Substitutions in a minibinder directed at Streptomyces Syd

The target is the Syd protein from Streptomyces, and the sequence used here may represent a single domain of it. The binding site is a patch of β-strands and adjoining loops. All structures are computed, and every change in binding described here is a prediction rather than a measurement.

Target sequence: MNARAGSVQALTLQPAGGAGQHAGRLEAFADPLKARLVDSNSLRPVPGAEVTFCWTSTSQQALFEGDEIAVTVRTDAGGYAETPPLVAGDAAGTALFTATAEGAAPEEFAVTVDP

Starting binder, a helical design of 84 residues: SLIEELADAAISIFERVVENGLEGFEEYVKEAADLFDNVSMEDVMQTLSDFFRIVMGSGKYDPKVITKFLNDLVKEVKRRKRQQ

Predicted complex (target, then binder):
């Protein structure tokens, strides 16, 4: 049996939508945040897993609908997890969100509120 | 640092509500909110970002419970600051 240095995570979170988008102040962003969870070796989708998206910057330029900083959603049959809509606040700038799932490295999403 | 101390205290309160089988959840959220009575909203949010990274990163707790605690806490802190 071979011991492997630097073990890979069993699962991989892939960005699948919503990163890099812009909205004006107090407007809804056009797209939710979306990630895909796959087995790191086979690349097959992992359905029914929980993915948590949470705000992780020091200033809140955007929140999930309902004034929430975090949501936990399950992946669908294709391994996709999608958040509720994001809503821009009244301050321009970048909001950072981190997606997490058991067995995967975190993935960071950034969105921008225009001046 | 103040942020580290606040995060550790908030984490301790969260661990107690989980150990109590989530009984008295609303009271634990209010106890955690008390930590921030004289803390800027910027420092609150930094503390909660650190809380999330530590608690979620530990892998020990149900993500839905973490999510609810964080959301309820932020809402309570914001409510209190609006009333000041």
């Amino acid at each position: 049996m071979n011991a492997r240095a630097g073990s890979v995570q069993a699962l991989t979170l892939q960005p699948a939508g919503g990163a890099g988008q812009h909205a004006g102040r107090l407007e809804a962003f056009a797209d939710p945040l979306k990630a895909r969870l796959v087995d790191s070796n086979s690349l097959r989708p992992v359905p029914g897993a929980e993915v948590t998206f949470c705000w992780t910057s020091t200033s809140q330029q955007a929140l999930f609908e309902g004034d929430e900083i975090a949501v936990t959603v399950r992946t669908d049959a294709g391994g996709y997890a999608e958040t509720p809509p994001l809503v821009a606040g009244d301050a321009a700038g970048t909001a950072l969100f981190t997606a997490t799932a058991e067995g995967a490295a975190p993935e960071e999403f950034a969105v921008t509120v225009d001046p | 640092s103040l942020i580290e101390e606040l995060a550790d205290a908030a984490i301790s309160i969260f661990e107690r509500v989980v150990e109590n089988g989530l009984e008295g959840f609303e009271e634990y959220v209010k106890e955690a909110a008390d930590l921030f009575d004289n803390v800027s909203m910027e420092d609150v949010m930094q503390t909660l970002s650190d809380f999330f990274r530590i608690v979620m990163g530990s892998g020990k707790y149900d993500p839905k419970v973490i999510t609810k605690f964080l959301n309820d806490l932020v809402k309570e802190v914001k409510r209190r600051k609006r009333q000041q």

The strands of the site present a threonine-rich surface, including target T52, T72, T98 and T100, along with target C54 and W55. One loop carries target T56 and T58, and another carries the acidic D67 and E68 and the hydrophobic I69. Helix 3 of the binder lies against the region around target W55, while helix 4 runs along target residues 67 to 72. Substitutions always refer to the binder. Each variant is made from, and compared with, the working design, meaning the best design up to that point.

With E42S + N71H, predicted binding goes down sharply. In the starting design, binder E42 only grazes target T58, whereas N71 rests against target E68 and hydrogen bonds to the backbone of target I69 and A70. The variant has no reliable modelled pose. A histidine ring may be unable to reproduce the bonding geometry of the asparagine amide, although the effects of the two substitutions cannot be separated. Neither is kept.

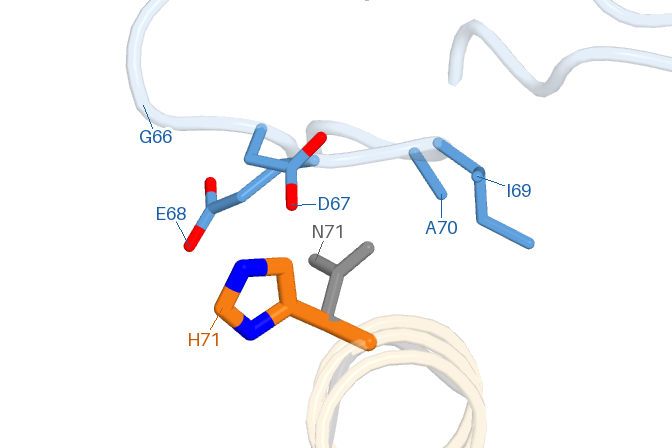
N71H, with the variant laid onto the earlier design's pose near target E68, I69 and A70, showing the old side chain in gray, the new one in orange and target residues in blue. The close-ups each come from a single predicted structure, whose polar contacts are dashed; the discussion ignores those that don't recur across predictions.

L70V is expected to lower affinity for the target. The leucine, in helix 4, makes only marginal contact with target C54 and I69. Valine packs against target I69, but in helix 3, binder F52 and R53 both lose their contacts with target T56, including a backbone hydrogen bond from R53. The shorter, branched side chain may alter how the two helices sit together on the target. Leucine is retained.

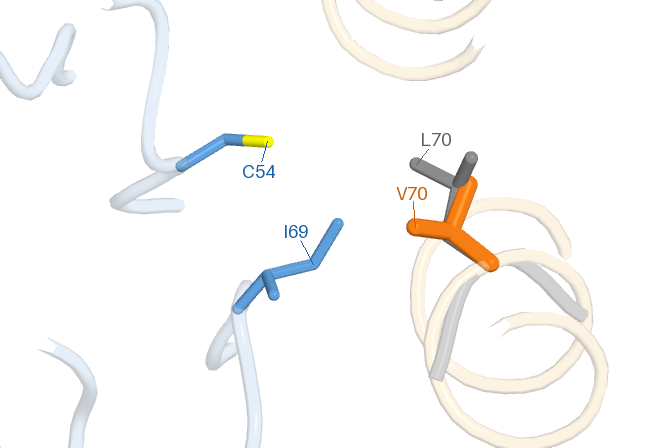
L70V beside target C54 and I69.

Relative to the working design, K78R leaves the predicted association about the same. The lysine, late in helix 4, forms a salt bridge with target D67, while the arginine lies against target L63 instead. Either the new packing compensates or this salt bridge contributes little. The substitution is not carried forward.

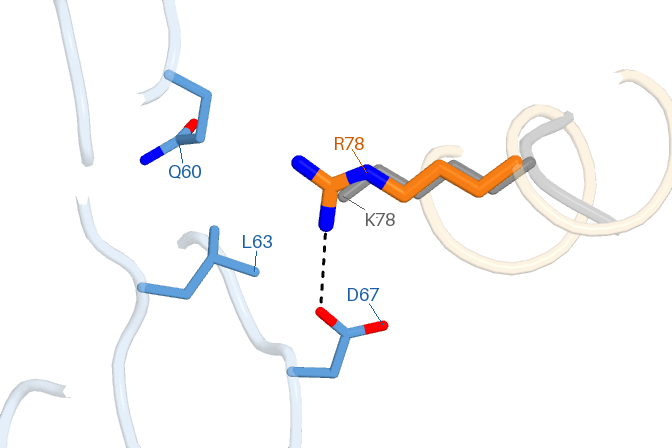
K78R near target Q60, L63 and D67.

The M45I + K78M variant is predicted to bind far less well than the working design. Binder M45, in helix 3, normally packs against target W55, and K78 pairs with target D67. The model cannot place the variant with confidence. Isoleucine is shorter and less adaptable than methionine and may fit the tryptophan poorly, while methionine at 78 has no charge to offer the aspartate. Either could contribute, and both are discarded.

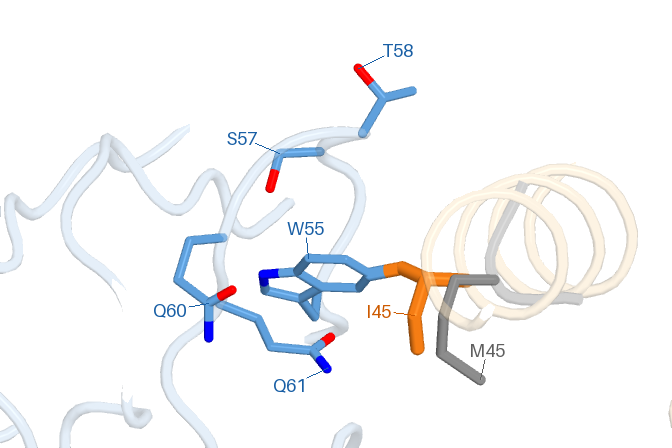
M45I near target W55, T58 and Q60.

P63A + K78N weakens the modelled interaction. At the start of helix 4, alanine keeps the same faint contact with target E50, T52 and T72 that proline has. Asparagine at 78 gives up the salt bridge to target D67 and only brushes target Q60. In helix 3, binder Q46 also loses contact with target T58, and S49 with target W55. These distant losses suggest a shift in the binder's seating, which cannot be assigned to one substitution. The working design is unchanged.

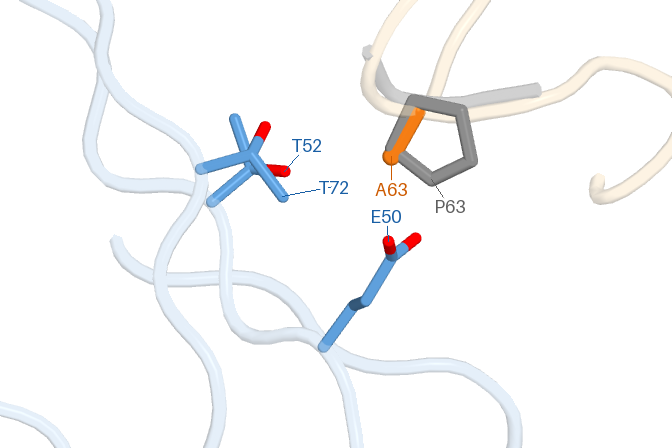
P63A near target E50, T52 and T72.

After L70G, the predicted affinity is much lower. The light contacts of leucine with target C54 and I69 give way to a complex with no dependable pose. Glycine removes the side chain altogether and favors helices poorly, so the loss may reflect weaker support for helix 4 more than the loss of direct contact. It is not adopted.

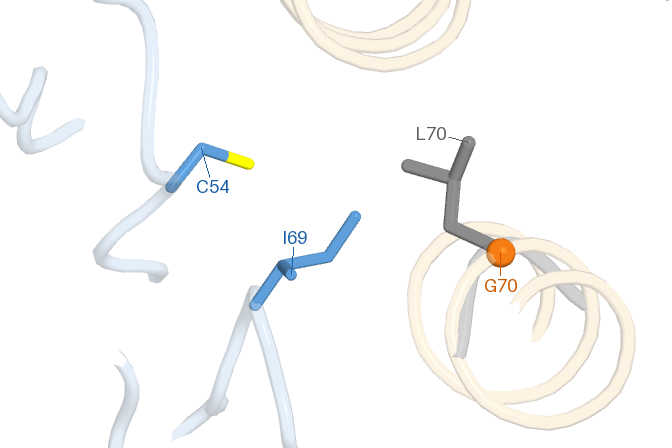
L70G beside target C54 and I69.

With L70F, predicted binding falls steeply. Phenylalanine keeps the position next to target C54 and I69 hydrophobic, but its ring is larger and more rigid than leucine, and no confident pose emerges. Since valine and glycine also fare worse, the likely requirement is a side chain of a particular size and shape. L70 stays.

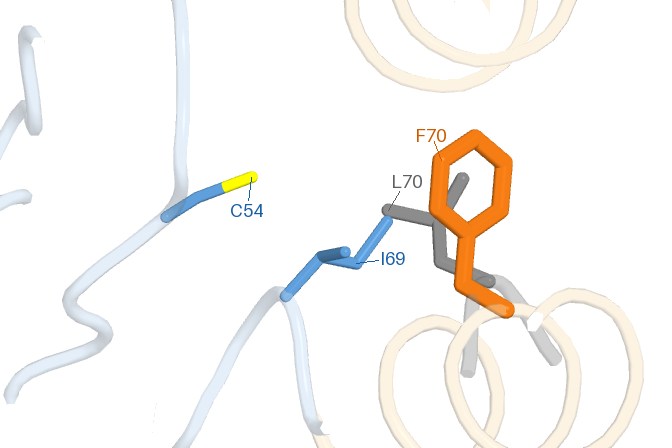
L70F beside target C54 and I69.

I54T + K64E is expected to raise affinity for the target. Position 54, in helix 3, has no steady target contact as either residue. Binder K64, in helix 4, forms a salt bridge with target E50 and packs on target T72, but lies close to the positive target R74. Glutamate keeps the packing and removes that repulsion, at the price of placing a negative charge near target E50. Binder S49 also loses its packing on target W55. These contacts do not clearly explain the gain, which could come from either substitution. Both enter the working design.

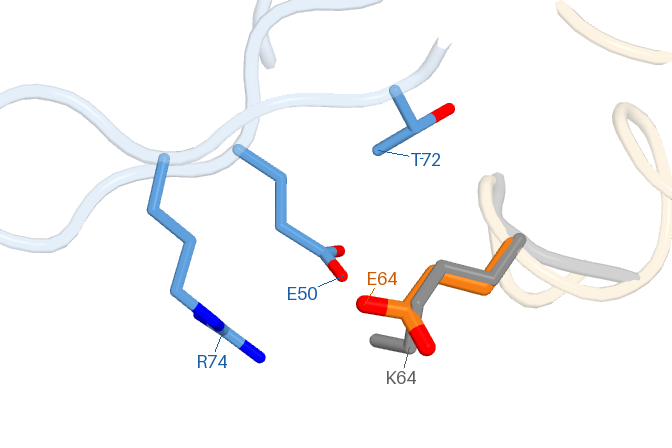
K64E among target E50, T72 and R74.

Relative to the new working design, V74L strengthens the predicted association. The valine in helix 4 packs against target I69, whereas leucine makes lighter contact spread over target L63, D67 and I69. A hydrogen bond from binder S49 to the backbone of target T56 is lost. The contacts alone do not account for the improvement, though the longer reach of leucine and its greater preference for helices may help. V74L is carried forward.

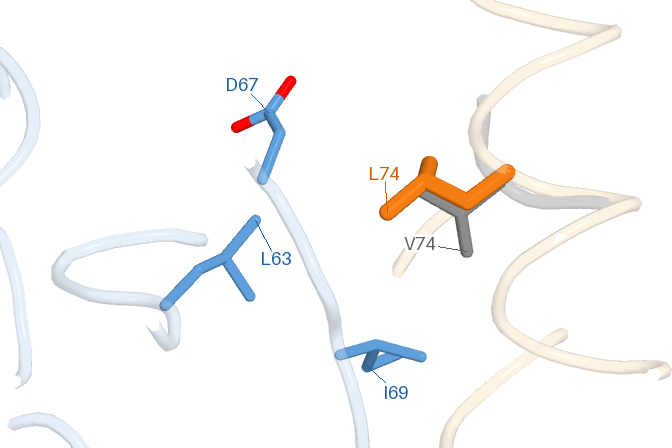
V74L near target L63, D67 and I69.

Made in this updated background, the L70F variant is predicted to perform far worse than the working design. Leucine still sits at the margin of target C54 and I69, and phenylalanine again leaves the binder without a reliable placement. The substitutions acquired in between evidently do not make the ring any more acceptable, and it is rejected.

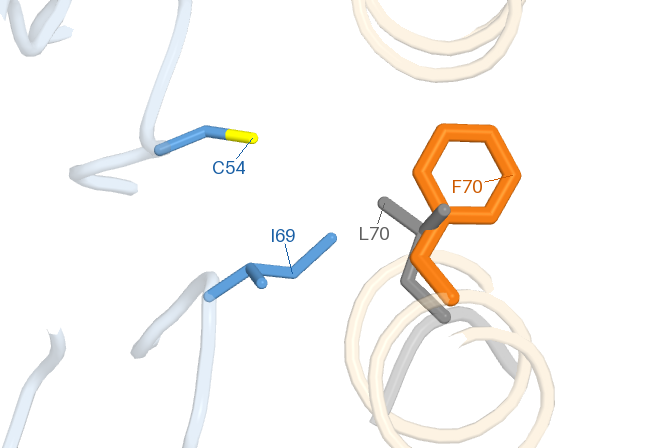
L70F in the updated background, beside target C54 and I69.

F52S + E64T greatly weakens the modelled interaction. Binder F52, in helix 3, covers target T52, C54, T56 and T100, while serine retains only a slight contact with target C54. Binder R53 also loses its packing on target T56, and M56 on target T100. Threonine at 64 replaces an unfavorable charge pairing with a hydrogen bond to target E50, but no longer packs on target T72. Removal of the aromatic ring is the more plausible cause, although this variant does not isolate it. Neither substitution is kept.

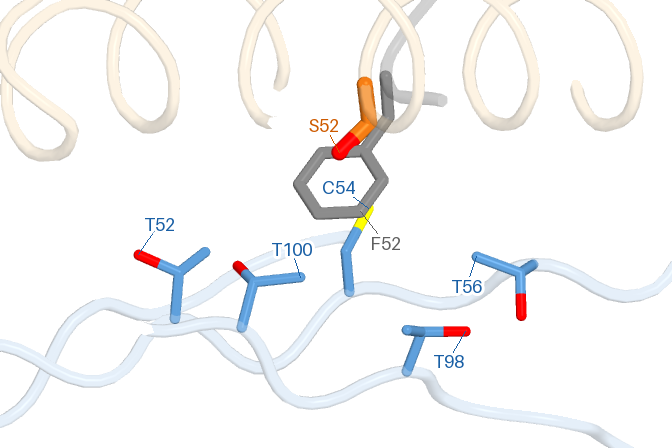
F52S against target T52, C54, T56 and T100.

After S49L + T67N, the computed affinity is far lower. Binder S49, in helix 3, fits against target W55 and T56. Binder T67, in helix 4, packs on target A70 and V71 and hydrogen bonds to target T72. The variant yields no trustworthy pose. Leucine may crowd a space suited to serine, and asparagine lacks the compact pairing of methyl and hydroxyl groups that lets threonine both pack and bond. The pair is dropped.

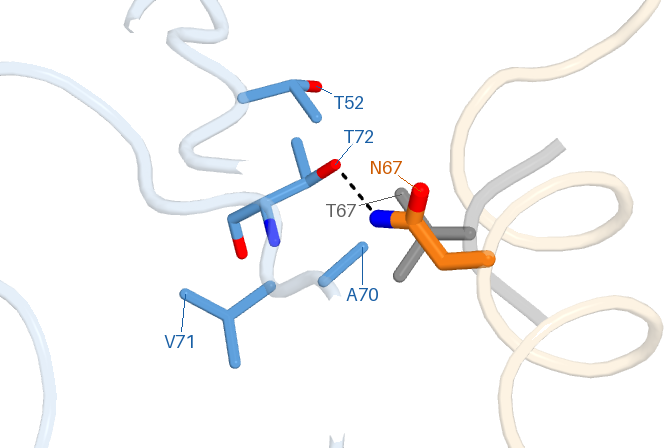
T67N near target A70, V71 and T72.

With E42Y + N71R, predicted binding drops markedly. Tyrosine replaces a glutamate that scarcely reaches target T58, and arginine replaces the amide bonded to the backbone of target I69 and A70. No confident placement is found. Arginine might seem a good partner for the nearby target E68, but it is probably too long to preserve those close backbone bonds. A contribution from position 42 cannot be excluded, and the working design stands.

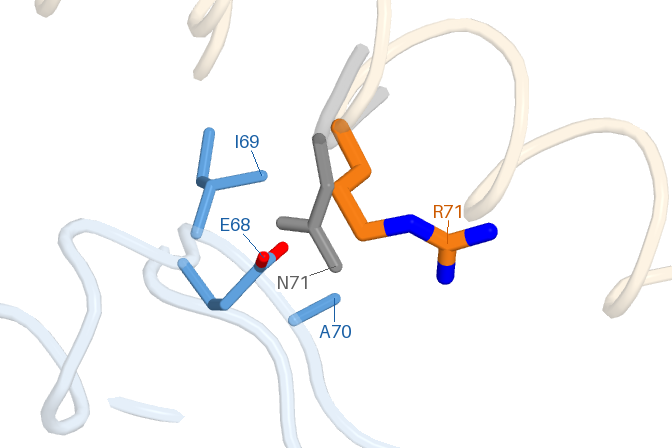
N71R near target E68, I69 and A70.

T67N + K75M is expected to reduce affinity substantially. Binder K75 pairs with target E68 in the starting design but has no steady target contact in the working design, whereas T67 still engages target A70, V71 and T72. The pose again becomes uncertain. T67N is common to two strongly unfavorable variants, which points toward position 67 without proving it responsible. Both substitutions are set aside.

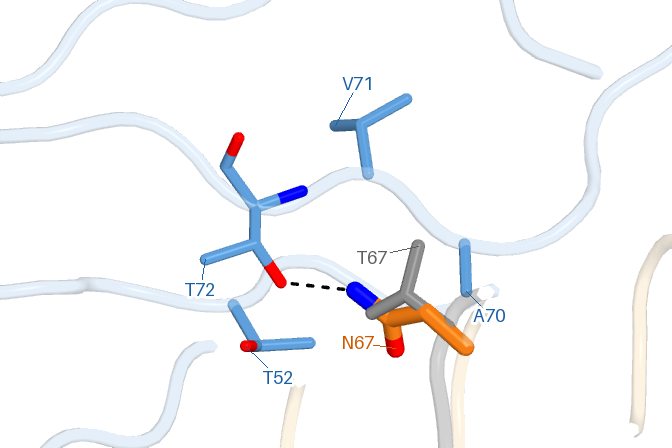
T67N, from the variant that also carries K75M, near target A70, V71 and T72.

Relative to the working design, E26D + R53L strengthens the predicted association. Position 26, in helix 2, has no steady target contact before or after. Binder R53 packs on target T56 and hydrogen bonds to its backbone, and leucine keeps the packing without the bond. A compact nonpolar side chain may suit this threonine-rich surface, but an indirect effect of E26D remains possible. Both substitutions join the working design.

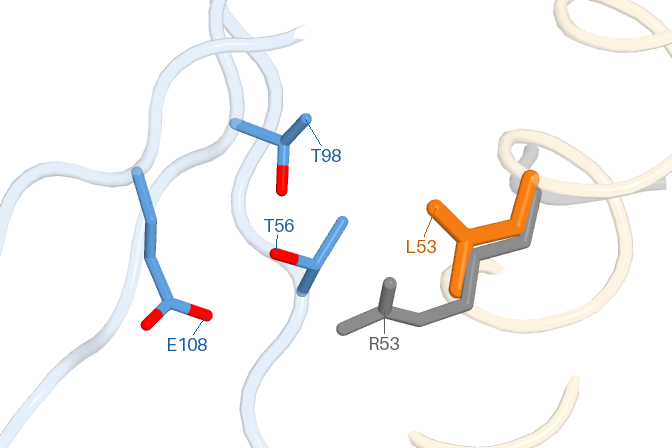
R53L near target T56, T98 and E108.

The E42Q + T67F variant is predicted to bind much more weakly than the working design. Glutamine is a conservative replacement at the fringe of the interface, near target T58. Phenylalanine, by contrast, removes the hydroxyl that bonds to target T72 and brings a large ring up against target A70 and V71. The model gives no dependable pose. Crowding at 67 is a reasonable inference, though it is not tested alone, and neither substitution is retained.

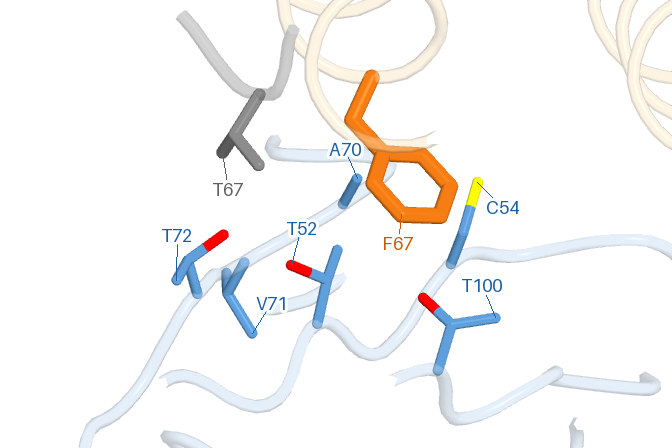
T67F near target A70, V71 and T72.

N71F severely weakens the modelled interaction, and no reliable pose remains. Phenylalanine has no polar group with which to replace the hydrogen bonds from asparagine to the backbone of target I69 and A70, and it adds bulk beside target E68. This single substitution shows that position 71 is sensitive in its own right, consistent with the paired variants containing histidine or arginine. N71 is kept.

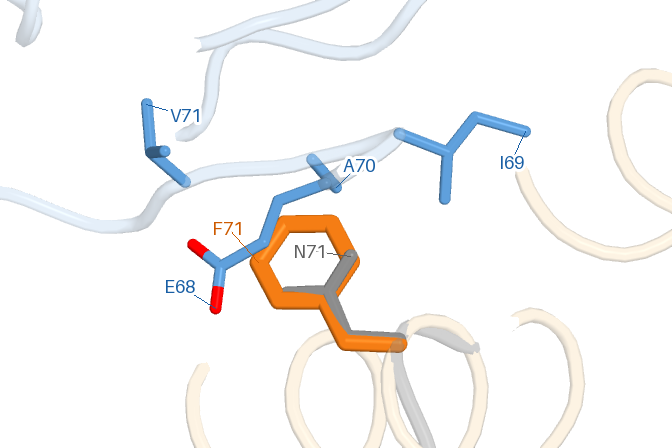
N71F, with the variant laid onto the earlier design's pose near target E68, I69, A70 and V71.

After D8E + S49A, the predicted affinity is essentially the same. Position 8, in helix 1, makes no steady target contact in either form. Binder S49 packs on target W55, and alanine packs on both target W55 and T56, while binder L74 gains packing on target I69. The serine hydroxyl therefore appears dispensable when the side chain stays small. The added contacts bring no clear benefit, and the pair is not carried forward.

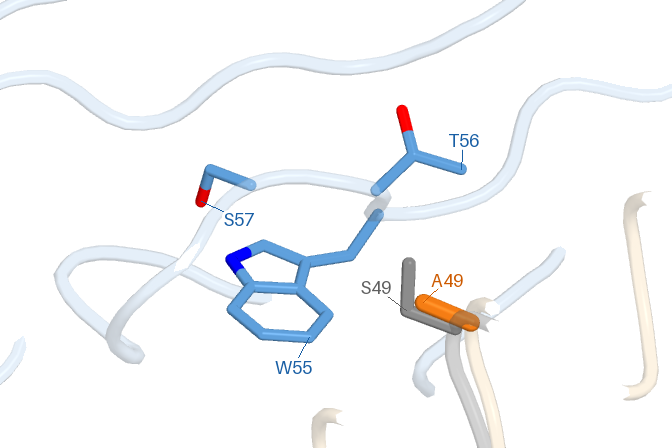
S49A near target W55, T56 and S57.

The best design overall carries E26D + R53L + I54T + K64E + V74L. It is predicted to bind far better than the starting design, and its interface is modelled with confidence.

Final sequence: SLIEELADAAISIFERVVENGLEGFDEYVKEAADLFDNVSMEDVMQTLSDFFLTVMGSGKYDPEVITKFLNDLLKEVKRRKRQQ

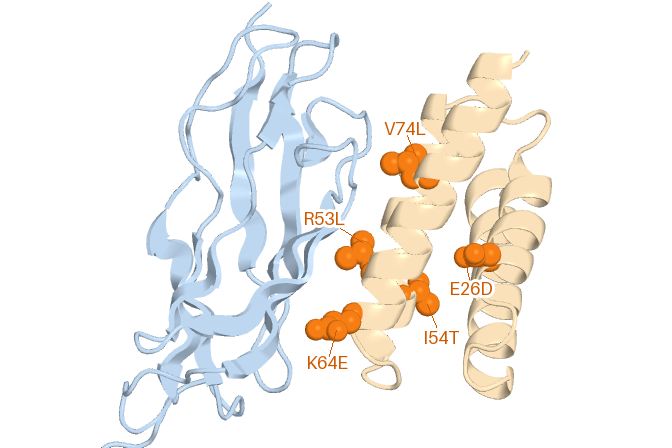
The whole final complex, with the target in pale blue, the binder in pale orange and the side chains that differ from the start as orange spheres.

For this target, the predictions favor a largely nonpolar face on binder helix 3. The aromatic F52 spans target T52, C54, T56, T98 and T100, flanked by L53 and M56. The flexible M45 reaches target W55, Q60, L63 and I69, L48 adds packing on target I69, and a small serine or alanine fits at 49. On helix 4, they favor short polar side chains at two positions: T67, which bonds to target T72, and N71, which bonds to the backbone of target I69 and A70. Leucine is preferred at 70 and improves on valine at 74. Charge pairing appears less decisive, since the final design tolerates D62 and E64 near target E50, and arginine serves about as well as lysine at 78 without the salt bridge. The predictions argue most directly against shrinking or enlarging L70 and against an aromatic ring at 71. On the weaker evidence of paired substitutions, they also disfavor other replacements of N71 or T67, loss of the F52 ring, isoleucine at 45, a bulky residue at 49 and an uncharged residue at 78.